Side-chain swaps in a minibinder against a tRNA deaminase

The target was the tRNA-specific adenosine deaminase of Candidatus Tremblaya phenacola, from an enzyme family that converts adenosine to inosine in tRNA. Its site comprised parts of two helices, a stretch of strand and nearby loops.

Target sequence: MWLFDRDAFWMKHAINLAERAAYKGEVPIGAVLVLNDVIVGEGWNSSIYLNDPTAHAEVLALRTAGKLIKTYRFLEAVIYVTLEPCLMCLGSIIHARVSRIIYGANDNKVGAVRYFNSLRHYTNIRQDLSFTSGVLQEECSLQLTKLFRCCRS

The starting binder, 67 residues long, faced the site with two helices and a loop: ETPEEEAERLEYLRRNGRMIRKLLRMYRAARAAGDTEEERFAAHWLRVTIRDYDAFATRDYDLAAAQ

Co-folded model of the target and the binder:
């Protein structure tokens, strides 16, 4: 790994947010939104705490960014998330006009990126949206399986 | 560090520095207005952005991971 890897640098922030989710008893998923190389949004999974099935890391990152920069469109922004987004989160990211989605671990149960790539192959939907998978993949995957085991009372 | 890597790092510093100045203005305005929620929001984002600024300035990219 290079000493400086732009995508890994930002993914590490998302990993730290996922650790906060774990401490709060949530699934350890974190997300950050980056615009012009500055973090403008943060979120971690909060579905249990907020009693809200839509309170996923990605949705909350978009909401905090909207509050900070007073807009709901994030042209040229990049979202980093520790786990492949589900269909709901992918839809919210698409609607927010985000330009890149970068994720660490794959989600074989509810991950939606492969379905979206198939859909836009046959339709001309959001051809401008790019995906990068596998950024700090091992760390993101390990975090999902081991963070709850490290919390002992 | 190559000249190209240095140029990218300096651009990161410039962009994060501009955001720090914006956040300081937000922080000061919130304090003057007595808006404690907005003050806390700006202070949080100042901490985040200063942390990243320091990582780029010192080339110690593990600072973000340690915090």
């Amino acid at each position: 790994m290079w000493l400086f890897d732009r995508d890994a640098f930002w993914m590490k922030h998302a990993i730290n947010l996922a650790e906060r989710a774990a401490y709060k008893g949530e699934v350890p998923i974190g997300a950050v939104l980056v615009l012009n190389d500055v973090i403008v949004g943060e979120g971690w999974n909060s579905s249990i705490y907020l009693n809200d099935p839509t309170a996923h890391a990605e949705v909350l990152a978009l909401r905090t960014a909207g509050k900070l920069i007073k807009t709901y469109r994030f042209l040229e922004a990049v979202i980093y998330v520790t786990l492949e987004p589900c269909l709901m989160c992918l839809g919210s990211i698409i609607h927010a006009r985000v330009s890149r989605i970068i994720y660490g671990a794959n989600d074989n149960k509810v991950g939606a990126v492969r379905y979206f790539n198939s859909l836009r192959h046959y339709t001309n939907i959001r051809q401008d949206l790019s995906f990068t998978s596998g950024v700090l993949q091992e760390e993101c995957s390990l975090q999902l399986t081991k963070l709850f085991r490290c919390c002992r009372s | 560090e190559t000249p190209e890597e240095e140029a990218e790092r300096l651009e990161y510093l410039r962009r994060n520095g501009r955001m720090i100045r914006k956040l300081l203005r937000m922080y000061r305005a919130a304090r003057a207005a007595g808006d404690t929620e907005e003050e806390r929001f700006a202070a949080h984002w100042l901490r985040v952005t200063i942390r990243d600024y320091d990582a780029f300035a010192t080339r110690d990219y593990d600072l973000a991971a340690a915090q």

All structures and binding effects described here were computed, and none was measured.

The first mutant had phenylalanine in place of the binder's Trp45, which lay in the second helix against the target's Ile39 to Glu42 and Leu68. Predicted binding worsened. No reliable pose emerged, and the smaller ring may have covered the strand less well in this design.

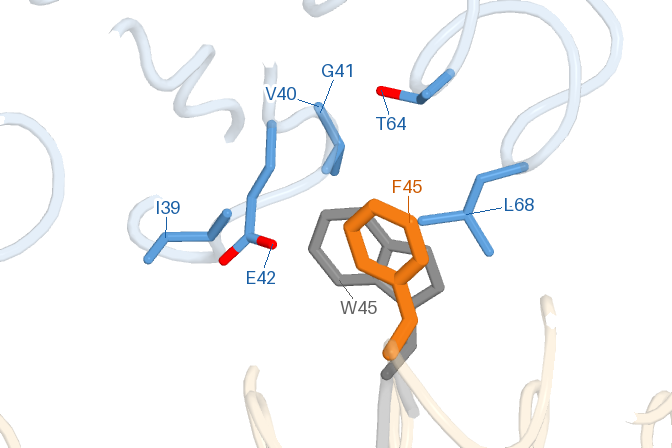
Phenylalanine in place of Trp45 near the target's Ile39 to Glu42 and Leu68, with the old side chain gray, the new one orange and target residues blue. Dashes in these pictures mark polar contacts in a single prediction; some don't hold up in repeat predictions, and the text doesn't count them.

Next came arginine in place of the binder's Ala32, a first-helix residue without lasting target contact. With this swap, the binder appeared in the model to bind much more tightly, and it became the best design so far. Arginine made no consistent contact either, so the interface did not explain the gain.

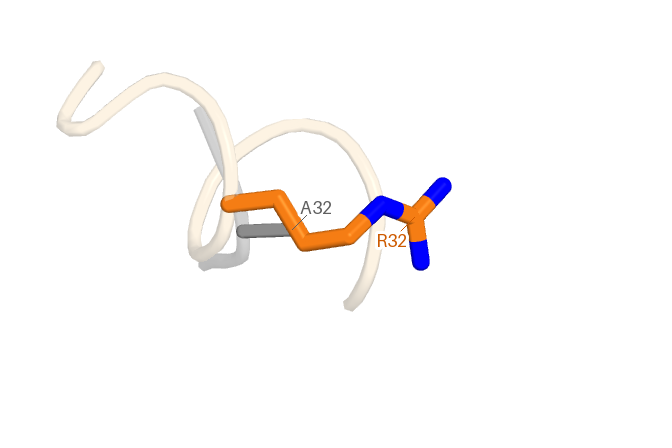
Arginine in place of Ala32, with no target residue close enough to draw.

One mutant combined glutamine in place of the binder's Asn16 with threonine in place of its Phe56. The asparagine had hydrogen-bonded from the first helix to the backbone of the target's Asp37, and the ring had reached from the second to the target's Phe9 and Trp10. The predicted strength of binding shrank sharply. The complex became uncertain, and either a lengthened amide or lost aromatic packing could have been responsible.

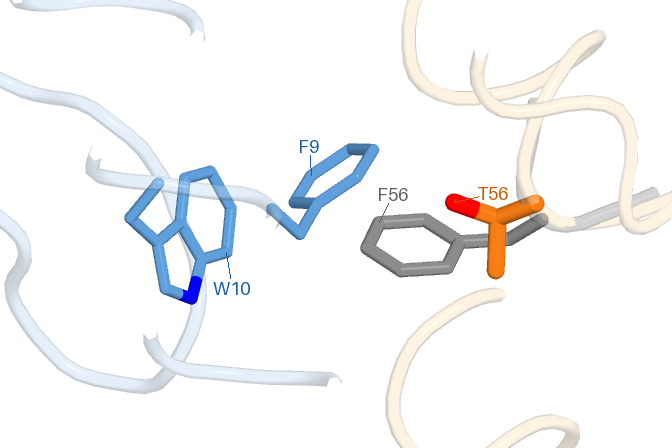
Threonine in place of Phe56, overlaid on the earlier pose beside the target's Phe9 and Trp10.

Leucine was tried in place of the binder's Phe41, which rested on the target's Lys67 and Leu68 from the second helix. Modelled binding worsened greatly. The binder found no dependable position, suggesting that a branched hydrocarbon could not stand in for the flat ring.

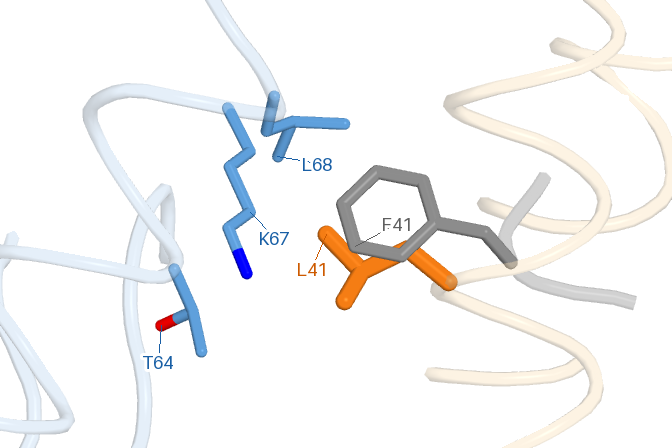
Leucine in place of Phe41 near the target's Thr64, Lys67 and Leu68.

Farther along that helix, proline went in place of the binder's Asp52, which touched the target's Phe9 and hydrogen-bonded to its His13. The binder was predicted to hold the target far less tightly. Its placement was unresolved, perhaps because proline, lacking a backbone amide hydrogen, disrupted the helix.

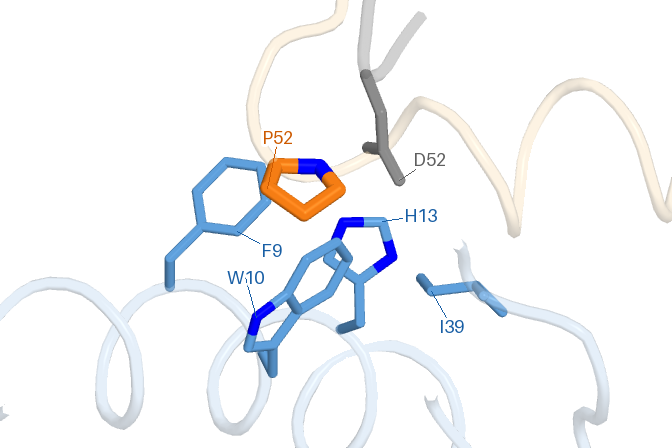
Proline in place of Asp52, overlaid on the earlier pose near the target's Phe9, Trp10 and His13.

In the binder's closing loop, arginine was put in place of Tyr61, then lying against the target's Trp2 and Phe9. For this mutant, the computed strength of binding fell steeply. No trustworthy arrangement was found, and a flexible, charged chain was probably a poor partner for those rings.

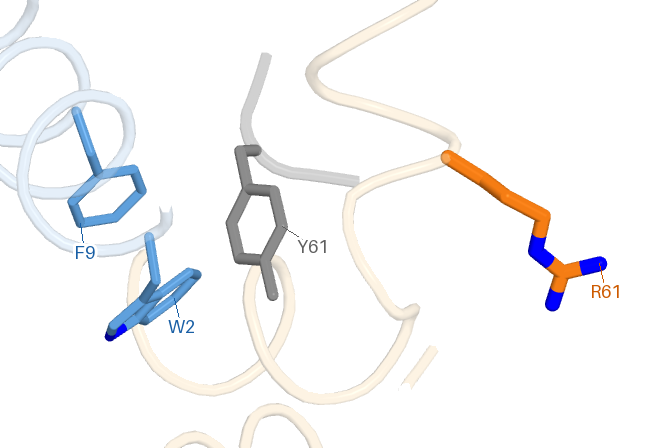
Arginine in place of Tyr61, overlaid on the earlier pose beside the target's Trp2 and Phe9.

Another mutant had histidine in place of the binder's Met19, a first-helix residue touching the target's Val38. Predicted binding worsened markedly. The docking was left in doubt, plausibly because a rigid, polar ring suited valine less well than pliable methionine did.

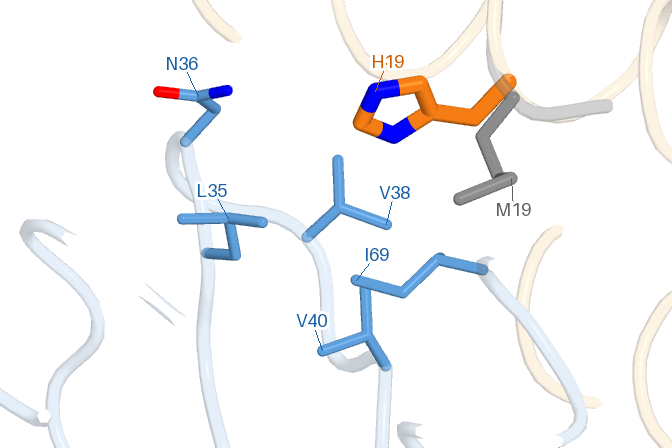
Histidine in place of Met19, overlaid on the earlier pose near the target's Val38, Val40 and Ile69.

Phenylalanine in place of the binder's Trp45 was then tested alongside Arg32, with the tryptophan still covering the target's strand and Leu68. The modelled binder appeared to bind much less tightly. Again no pose could be trusted, so this design too seemed to depend on the larger ring.

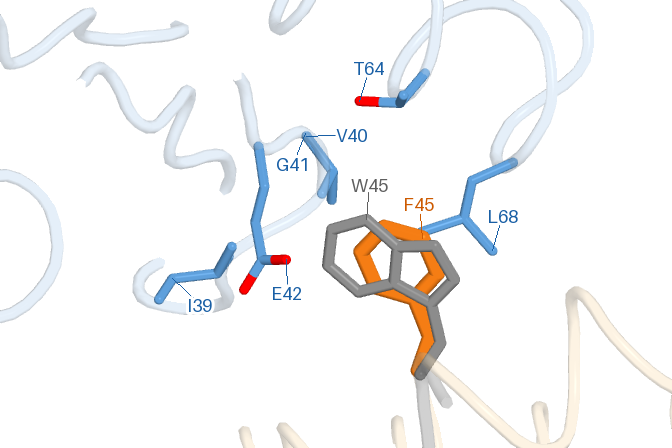
Phenylalanine in place of Trp45 near the target's Ile39 to Glu42 and Leu68.

Tyrosine in place of the binder's Asn16 came together with histidine in place of its Val48. The former residue had bonded to the backbone of the target's Asp37, while the latter, in the second helix, only grazed the target's Glu42. The expected strength of binding shrank greatly. No clear binding mode remained. Either bulkier side chain might have crowded the strand, and their effects could not be separated.

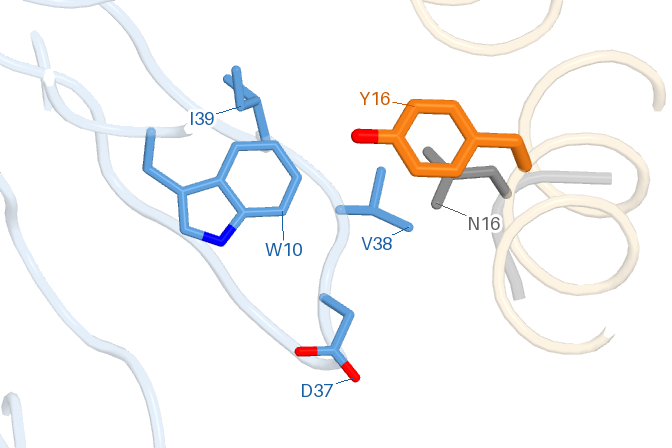
Tyrosine in place of Asn16 near the target's Trp10, Asp37, Val38 and Ile39.

Asparagine was introduced in place of the binder's Asp52, the neighbor of the target's Phe9 and His13. Predicted binding improved, making this the best design so far. The amide kept Phe9 and added contact with the target's Trp10, though the hydrogen bond to His13 lapsed. A neutral group was probably easier to bury beside aromatic rings, and unlike proline it could preserve the helix.

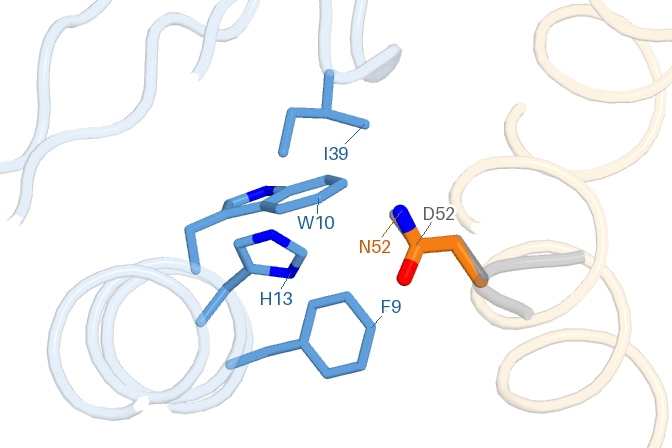
Asparagine in place of Asp52 near the target's Phe9, Trp10 and His13.

In the first helix, tyrosine went in place of the binder's Arg15, which touched the target's Asn36 and formed a salt bridge with its Asp37. The binder was computed to bind far less tightly. Its orientation became uncertain, consistent with the loss of a useful charge pair.

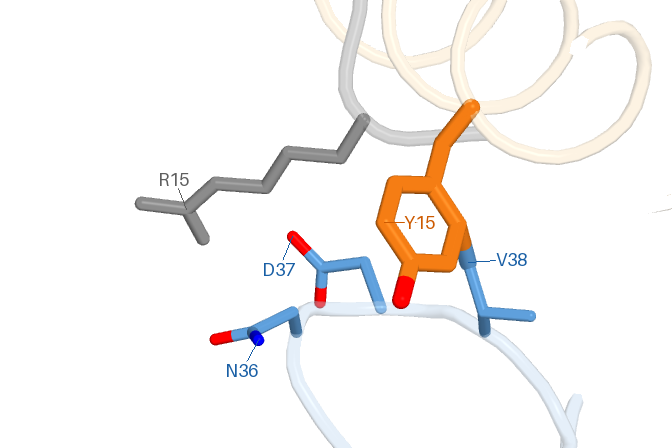
Tyrosine in place of Arg15 near the target's Asn36, Asp37 and Val38.

The following mutant had tyrosine in place of the binder's Phe41, the ring over the target's Lys67 and Leu68. Its predicted strength of binding dropped sharply. Yet tyrosine kept both contacts and added hydrogen bonds to the backbone of the target's Thr64 and Leu68. The contacts did not account for the loss, although stripping water from the hydroxyl may have cost more than those bonds repaid.

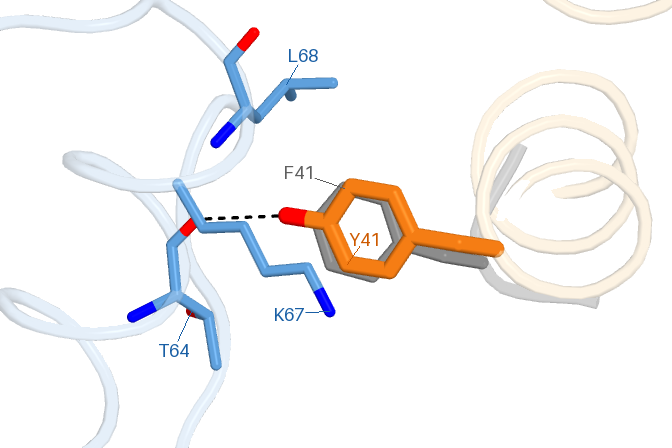
Tyrosine in place of Phe41 near the target's Thr64, Lys67 and Leu68.

Two second-helix swaps were paired: isoleucine in place of the binder's Glu38, which brushed the target's Lys67, and lysine in place of its Arg51, which hydrogen-bonded to the target's His13. Modelled binding worsened substantially. Neither newcomer held a steady contact, and the binder's Asn52 left Trp10 for a hydrogen bond with His13. Losing the arginine's bond or the acid near Lys67 might each have mattered.

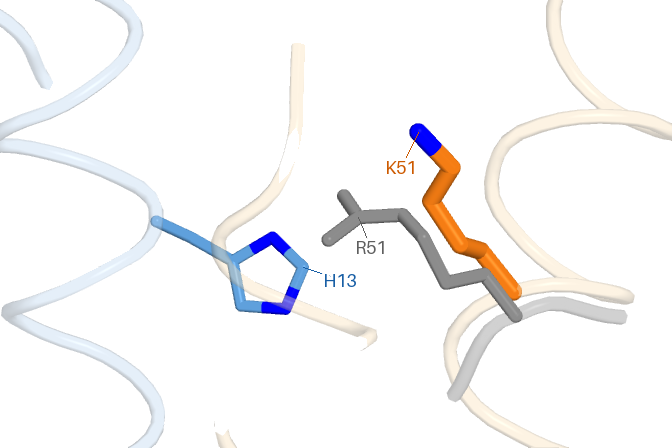
Lysine in place of Arg51 near the target's His13.

In the first helix, leucine in place of the binder's Tyr12 accompanied lysine in place of its Arg15. The tyrosine had touched the target's Arg6 and Asp37, hydrogen-bonding to Arg6, and the arginine had touched Asn36 and paired with Asp37. The binder was predicted to bind more tightly, and this became the best design so far. Leucine lay against the target's Phe4 and Asp37, while lysine kept the salt bridge. The binder's Glu8 gained packing against Arg6, and its Asn52 exchanged Trp10 for His13. Added nonpolar contact with the charge preserved may have helped, but neither swap could be credited alone.

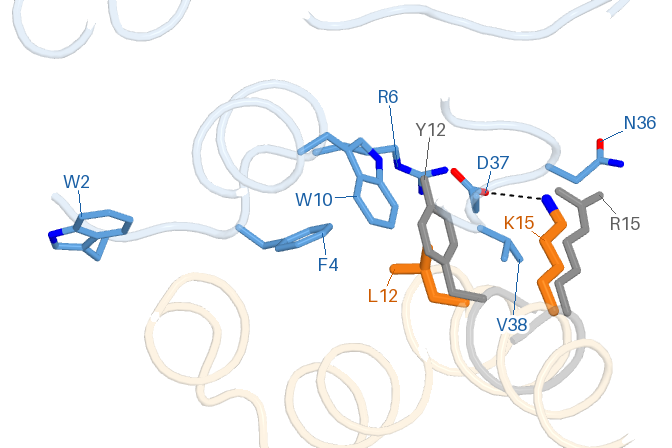
Leucine in place of Tyr12 and lysine in place of Arg15 near the target's Phe4, Arg6 and Asp37.

On this design, phenylalanine was again put in place of the binder's Trp45, which still spanned the target's Ile39 to Glu42 and Leu68. The computed strength of binding grew, and the mutant became the best design so far. The ring gave up only Ile39, while the binder's Phe41 gained the target's Thr64 and its His44 packed against the target's Glu42. The intervening swaps at binder positions 12, 15 and 52 may have anchored the complex enough for a smaller ring to let its neighbors settle closer.

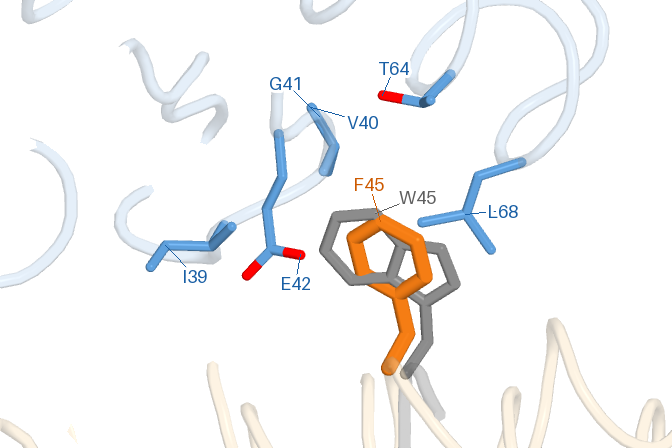
Phenylalanine in place of Trp45 near the target's Val40, Gly41, Glu42 and Leu68.

Tyrosine in place of the binder's Met26 was combined with asparagine in place of its Gln67. The methionine had met the target's Leu68 from the first helix, and the terminal glutamine had skimmed the target's Asn16 and Arg20. Predicted binding held about level, and the swaps were not kept. Both new residues repeated the old contacts, which probably explained the similarity, although the binder's Glu38 gained a salt bridge to the target's Lys67.

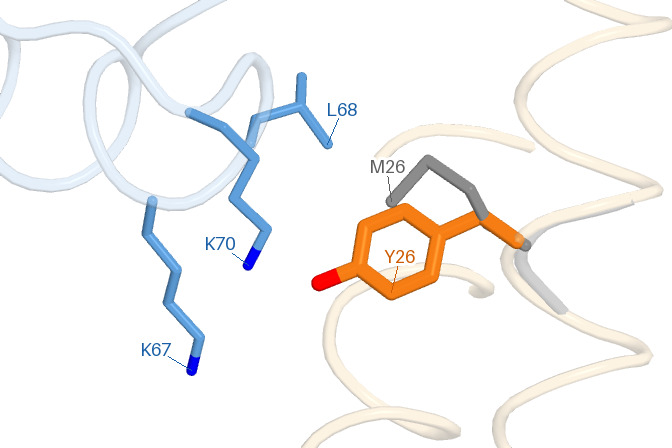
Tyrosine in place of Met26 near the target's Lys67, Leu68 and Lys70.

The best design overall carried Leu12, Lys15, Arg32, Phe45 and Asn52, and was predicted to bind far better than the start, with a confidently modelled interface: ETPEEEAERLELLRKNGRMIRKLLRMYRAARRAGDTEEERFAAHFLRVTIRNYDAFATRDYDLAAAQ

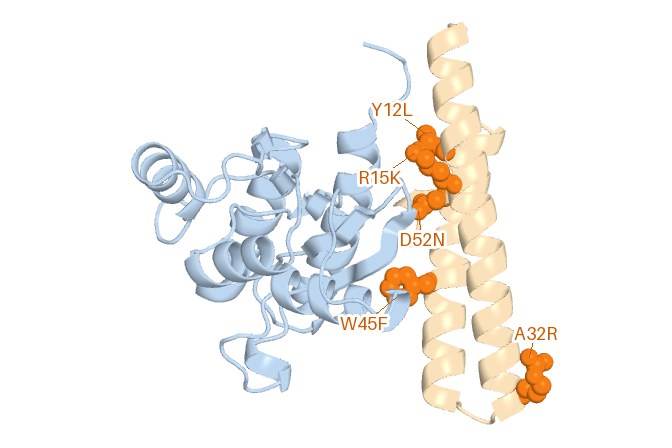
The final complex, with the target pale blue, the binder pale orange and the changed side chains as orange spheres.

The predictions favored nonpolar cover for two patches. Around the target's Phe4, Phe9 and Trp10, the binder supplied Leu12, Phe56 and Tyr61, with neutral Asn52 alongside, bonded to the target's His13. Over the target's Val38 to Glu42 and Leu68, it supplied Met19, Met26, Phe45 and Phe41, the last preferred to both leucine and tyrosine. The target's Asp37 was best met by a positive charge at binder position 15, with the binder's Asn16 bonded to its backbone. Arginine at binder position 32 was also favored, for reasons the contacts left open.

The predictions disfavored proline at binder position 52, histidine at 19, arginine at 61 and tyrosine at 15, as well as the paired swaps that removed Asn16 or Arg51. At position 45, they favored phenylalanine over tryptophan only once Leu12, Lys15 and Asn52 were present.